# Substitutions in a minibinder against a clan AA aspartic protease

Target, a clan AA aspartic protease from Acidobacteriota (possibly one domain of it): MPETLTFEIVYGYGDSEEGIAIPVTLASANGFYRASAKVDPGAEVCLFSNESGVQLGLDIERGIPRALGTIGGTTIESFGHEVTLQTLGITMTSVVYFAKYPGITRNLLGRLGWLRNLQIGIRDYDGKLFVAEYTEREQ

Starting design, an 88-residue minibinder: NKKGKKHKFNLKQKKGEEYDKMLVRFMQIIATLKKNAETEEEKEGIKKIEELFNKGLNKILREEEITKEDIEKIQDTMYKYFDIEEEN

Predicted starting complex, target first:
């Protein structure tokens, strides 16, 4: 039998030069932050703007420090905070990293804190993202 | 009786708490319940709760008011599927 994956959610993303973007909500004790974020399997973590962390009421620099390399060879200083993350109706507790400085224009949904809790399929020719939760896999 | 863990949460409206703030608090509760769901009944409950919660989030995105009924549907579903003891 061929390998198969089963999905419960299908989301139509547009034919955009800016990549595969989906709606995301973050929550802390102090509020919501709602935005578009890019699905990025190449990102080690979820990275969100400084401004989003401020809106959530986080003391950003009290989080877990992490320097993130970019493709261009620069680094982004960031701080990890445990937040509630919701994408496409799926709710999870996640450590999300927030940039130290303003100016990041793209929010990223990466491997740790997002993708590793899911199974995804991408059918890019017609802009379909397939999603299911993955909490356990039997050997 | 539902199988699984007993949970301690305050699902009631706090004094002066607006309904949209209750949803913020509920999002975190949902994440905890989901993390600890073990039985098939509990997992089904999570799906129903997430559906109701997503409707609430969509109302916020459309700048619609969160109503008492929106909150009560989520509360009732949580009590139906999970063993929740009120925090005092």

The site lies mostly on strands of the target and includes Thr25, Ala27, Phe32, Arg34, Gln86, Thr91 and Glu133, with Gly89 in a loop. The binder meets it with helices 1 and 2. Every structure and change in affinity described here is computed; none is measured.

## Lys34 to Leu and Phe53 to Met

Binder Lys34, in helix 1, hydrogen-bonds to the backbone of target Thr91 and forms a salt bridge with Glu133. Phe53, in helix 2, has no stable target contact. With both replaced, predicted affinity is lower, and the binder cannot be placed reliably. Leucine can form neither of lysine's polar interactions, a plausible cause, although Met53 may contribute.

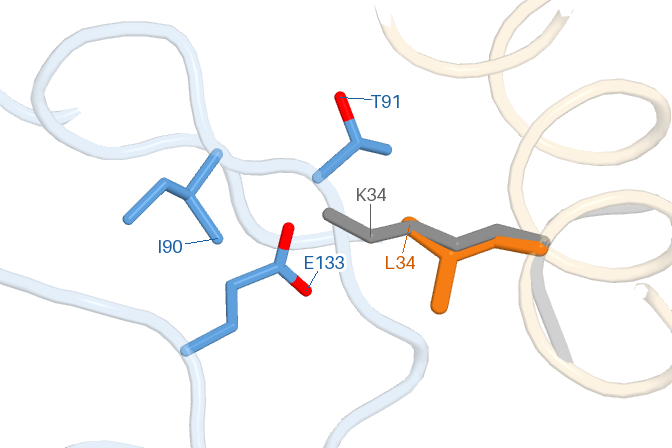
Lys34 to Leu, overlaid on the earlier pose near target Ile90, Thr91 and Glu133, with the old side chain gray, the new one orange and target residues blue. Each close-up shows one of several predicted models, with close polar atoms joined by dashes; some don't hold up in repeat predictions, and the text doesn't count them.

## Glu50 to Ala

Binder Glu50, in helix 2, hydrogen-bonds to the side chain and backbone of target Thr91 but lies near the like-charged Glu133. The alanine variant is predicted to bind more weakly, and its pose is uncertain. The lost hydrogen bonds probably outweigh any relief from charge repulsion.

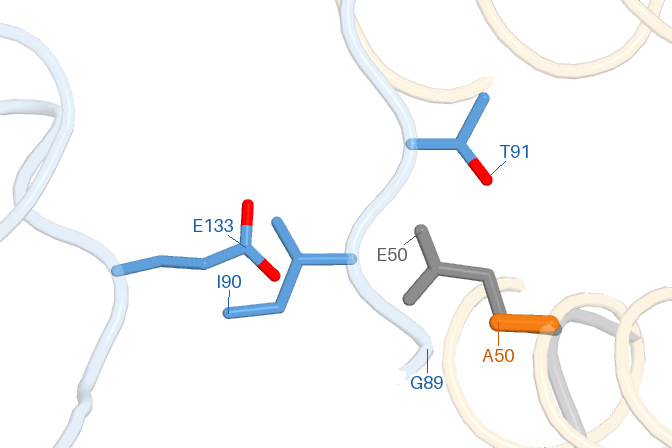
Glu50 to Ala, overlaid on the earlier pose near target Gly89, Thr91 and Glu133.

## Leu57 to Val

In helix 2, binder Leu57 rests against target Thr25. Valine is inferior by the score and yields no dependable pose. It may be too short to reach Thr25, and its branching near the backbone suits a helix less well.

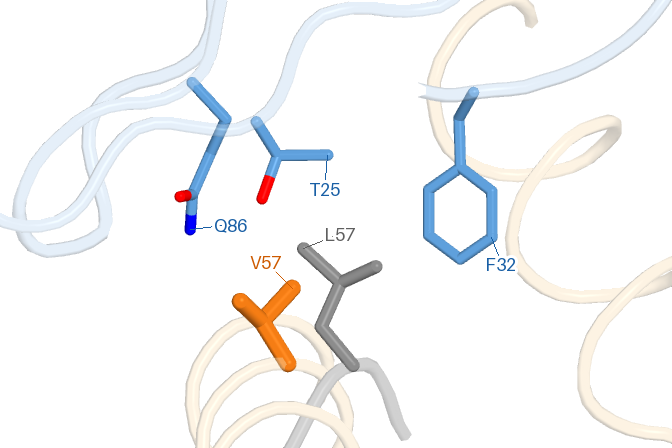
Leu57 to Val, with target Thr25, Phe32 and Gln86.

## Val24 to Gln and Ala31 to Ser

Both binder positions are in helix 1: Val24 lies against target Phe32, and Ala31 grazes Thr84, Thr91, Met92 and Thr93. Predicted affinity is lower, with the binding mode unresolved. A longer, polar side chain may fit poorly beside the Phe32 ring, but the effect of Ser31 cannot be separated.

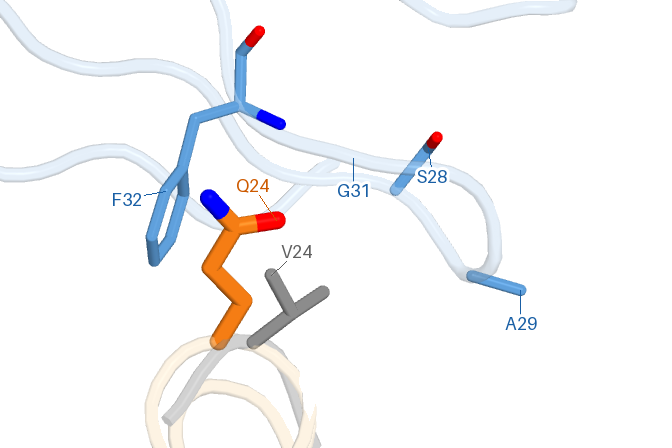
Val24 to Gln, overlaid on the earlier pose near target Ser28, Gly31 and Phe32.

## Val24 to Ala

Binder Val24, the contact with target Phe32, now changes alone. The variant is predicted to bind more tightly and becomes the running best. Ala24 still meets Phe32, so a methyl group appears sufficient. It may let the helix sit closer, and alanine also favors helical structure more than valine does.

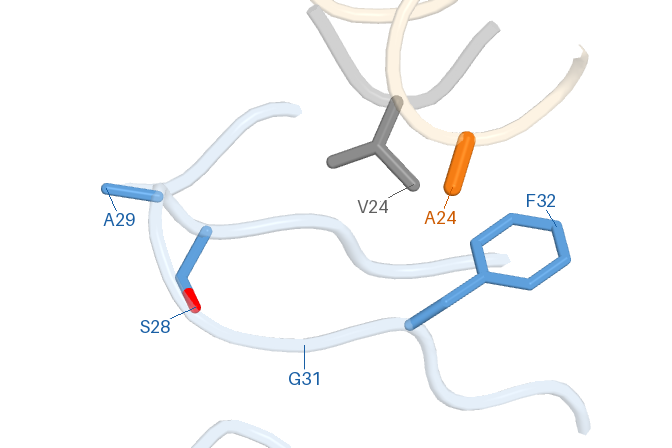
Val24 to Ala, with target Ser28, Ala29, Gly31 and Phe32.

## Met27 to Ile and Gln28 to Asn

Binder Met27, in helix 1, spreads across target Thr25, Leu26, Ala27, Thr84, Leu85 and Gln86. Its neighbor Gln28 only brushes Ser28, Ala29 and Thr84. This pair is far inferior by the score, and no reliable complex emerges. Short, branched isoleucine may not follow the surface as flexible methionine does, though Asn28 could share responsibility.

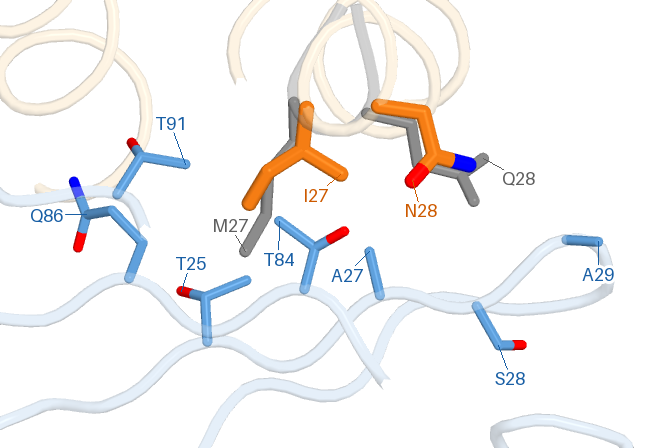
Met27 to Ile and Gln28 to Asn, overlaid on the earlier pose near target Thr25, Ala27, Ser28, Thr84 and Gln86.

## Lys21 to Gln

Binder Lys21, in helix 1, has no persistent contact with the target. Glutamine gives a lower predicted affinity. It makes no lasting contact either, so the interface does not explain the result.

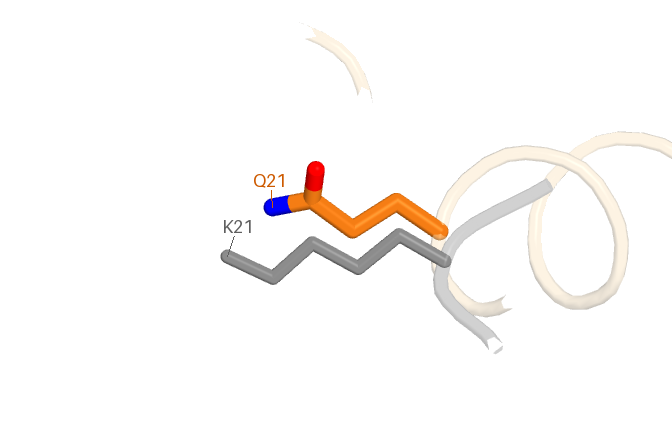
Lys21 to Gln, with no target residue close enough to draw.

## Gln28 to Val and Asn54 to Asp

Binder Gln28 lightly contacts target Ser28, Ala29 and Thr84, while Asn54, in helix 2, hydrogen-bonds to Gln86 and lies against Gly89. Predicted affinity is higher, and both substitutions join Ala24 in the running best.

Val28 settles against Ser28, Asp54 keeps the asparagine's contacts, and binder Asn58 gains a hydrogen bond to target Arg34. Closer packing or a charged acceptor for the Gln86 amide could help, but neither substitution is tested alone.

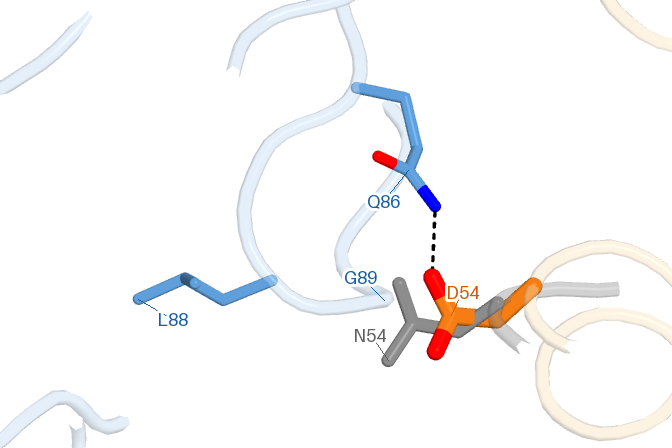
Asn54 to Asp, with target Gln86, Leu88 and Gly89.

## Met27 to Phe and Leu61 to Ala

Binder Met27 covers the target strands around Thr25 and Gln86, whereas Leu61, in helix 2, only skims Arg34. The variant is predicted to bind much more weakly and lacks a well-defined pose. A rigid ring may not fit where methionine lies, although shortening Leu61 may also matter.

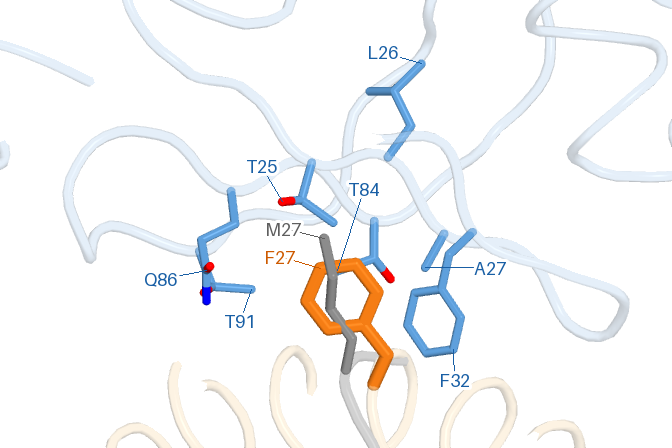
Met27 to Phe, with target Thr25, Ala27, Phe32, Thr84, Gln86 and Thr91.

## Phe53 to Leu

Binder Phe53 has no regular partner on the target. With leucine, predicted affinity is much higher, and the variant becomes the running best.

Leu53 also stays out of steady contact. Elsewhere, binder Asp54 gains a hydrogen bond to the backbone of target Gly89, and Ala24 loses a contact with Gly31. The effect is probably indirect: leucine may alter the binder's internal packing and so adjust how its helices meet the target.

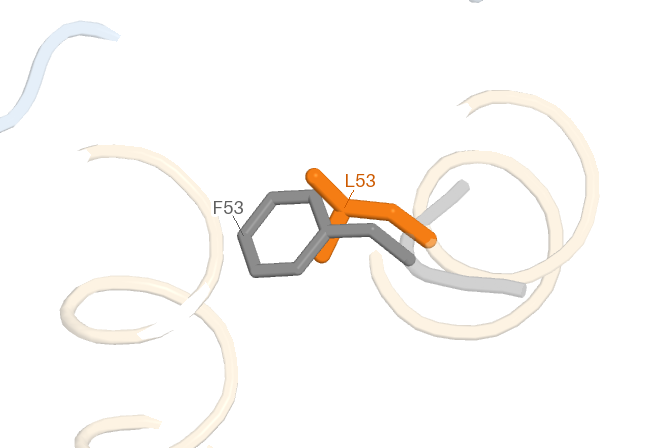
Phe53 to Leu, with no target residue near enough to show.

## Ala24 to Ser and Lys35 to Gly

In helix 1, binder Ala24 sits against target Phe32 and Lys35 makes marginal contact with Thr93. By the score, the variant is far inferior. Ser24 still meets Phe32, while Gly35 has no stable contact. Glycine may destabilize the helix beside Lys34, or a hydroxyl may suit the ring less than a methyl does.

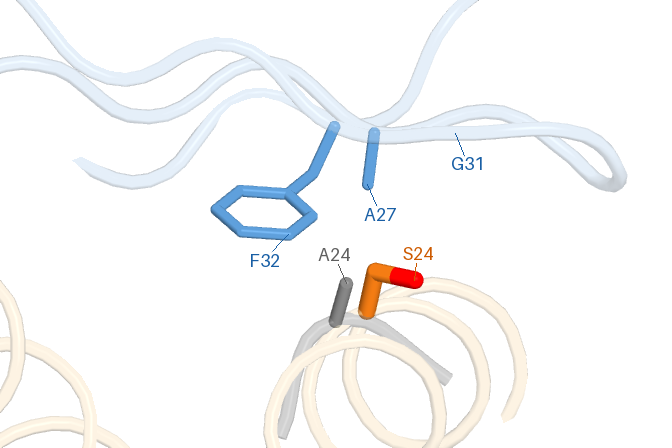
Ala24 to Ser, with target Ala27, Gly31 and Phe32.

## Ala31 to Leu and Glu50 to Ala

Binder Ala31 just reaches target Thr84, Thr91 and Thr93, and Glu50 both hydrogen-bonds to Thr91 and rests on it. Predicted affinity is much lower, and the binder's placement is uncertain. Ala50 alone was already unfavorable in the starting design; leucine may add crowding where there is little room.

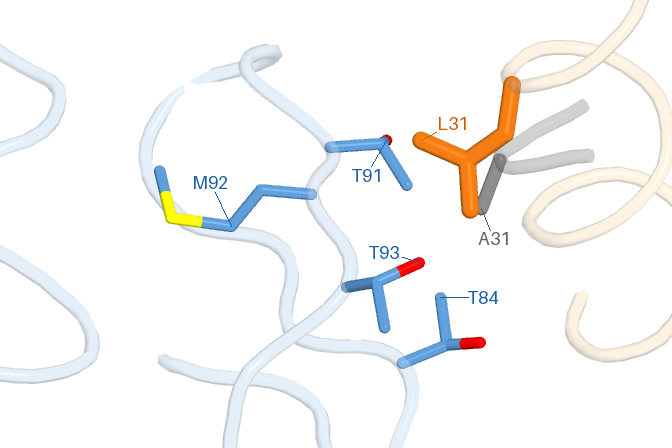
Ala31 to Leu, with target Thr84, Thr91, Met92 and Thr93.

## Ile60 to Leu

Binder Ile60, in helix 2, leans on target Arg34. Leucine leaves predicted affinity about the same and is not carried forward. It keeps the Arg34 contact, suggesting that either nonpolar shape serves here.

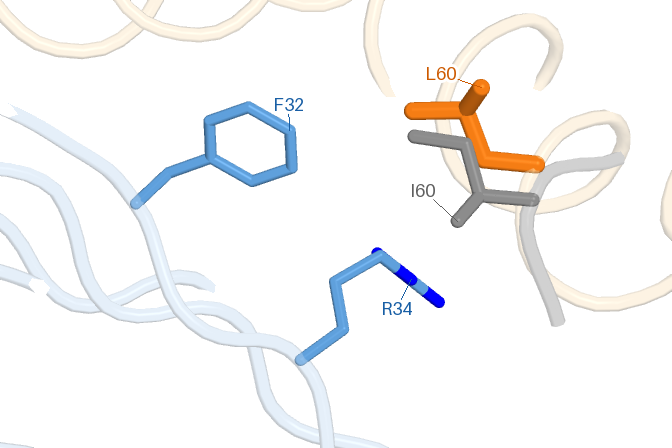
Ile60 to Leu, with target Phe32 and Arg34.

## Ile30 to Tyr and Glu50 to Ser

Binder Ile30, in helix 1, packs against target Thr91, the hydrogen-bond partner of Glu50. The variant is predicted to bind far more weakly, with no trustworthy pose. Serine is probably too short to replace glutamate's bonds, and tyrosine may crowd Thr91; their separate effects are unknown.

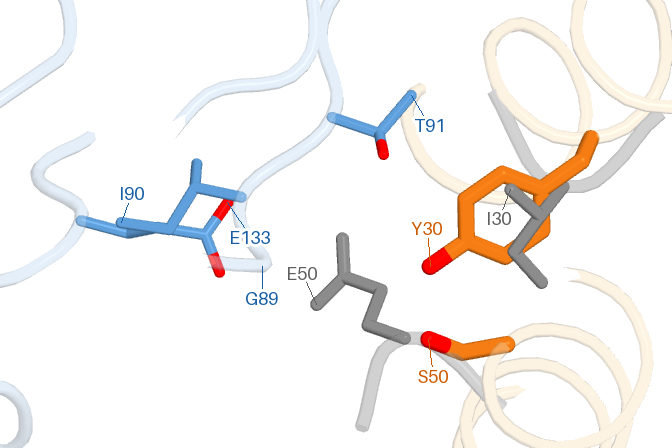
Glu50 to Ser and Ile30 to Tyr, with target Gly89, Ile90, Thr91 and Glu133.

## Asp20 to Ile and Met27 to Asp

In helix 1, binder Asp20 touches target Phe32, and Met27 spans Thr25 to Ala27 and Thr84 to Gln86. Predicted affinity is far lower, and the complex is poorly defined. Aspartate would put a short, charged group in place of broad nonpolar packing, a likely cost, though Ile20 is not cleared.

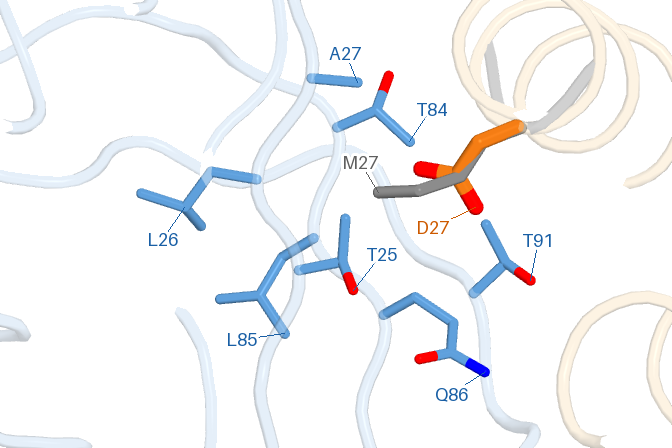
Met27 to Asp, overlaid on the earlier pose near target Thr25, Ala27, Thr84, Gln86 and Thr91.

## Lys48 to Glu

Binder Lys48, in helix 2, forms no lasting target contact. Reversing its charge leaves predicted affinity essentially unchanged, and the running best stands. Glu48 also stays clear of the target, consistent with the lack of effect.

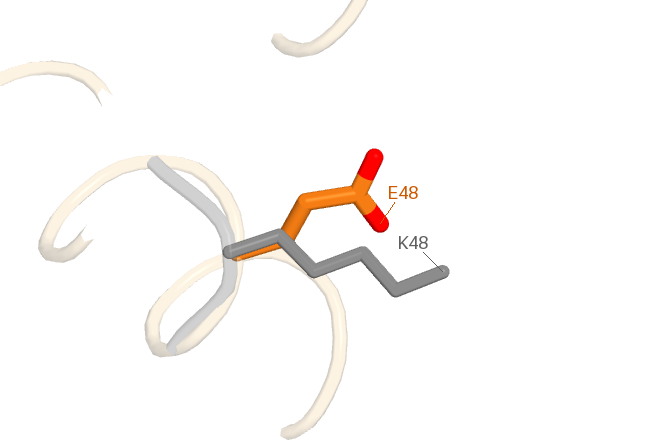
Lys48 to Glu, with no target residue within drawing range.

## The final design

The best design overall carries Val24 to Ala, Gln28 to Val, Phe53 to Leu and Asn54 to Asp. Its predicted affinity is much higher than that of the starting design, and its interface is modelled with confidence.

Final sequence: NKKGKKHKFNLKQKKGEEYDKMLARFMVIIATLKKNAETEEEKEGIKKIEELLDKGLNKILREEEITKEDIEKIQDTMYKYFDIEEEN

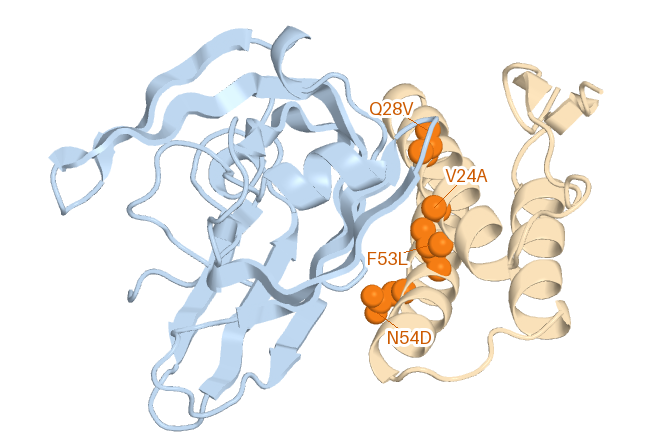
The final complex, with the target pale blue, the binder pale orange and side chains that differ from the start as orange spheres.

## What the predictions favor

On helix 1, the predictions favor small, nonpolar Ala24 against target Phe32 and flexible Met27 across the strands bearing Thr25 and Gln86. Variants with a branched, aromatic or charged residue at 27 all score far lower, though each carries a second substitution. Binder Val28 adds packing on target Ala27 in the final model.

Around target Thr91, the favored binder residues are Ile30 for packing, a small Ala31, and the long polar side chains of Lys34 and Glu50 for hydrogen bonds, with Lys34 also pairing with Glu133. The case for Glu50 is the most direct, despite its nearby like charge.

On helix 2, the favored design has Asp54 bonding to target Gln86 and Gly89, and Leu57 reaching Thr25 and Gln86. Binder Asn58 hydrogen-bonds to target Arg34, isoleucine or leucine at 60 rests against it, and Leu61 meets Pro23. Leucine is strongly preferred to phenylalanine at binder position 53, so residues without steady target contact also deserve attention.

The predictions argue against shortening Glu50 or Leu57 and against glutamine at 21. Less directly, they disfavor replacing Met27 or Lys34, adding bulk at 30 or 31, polar residues at 24, and glycine at 35.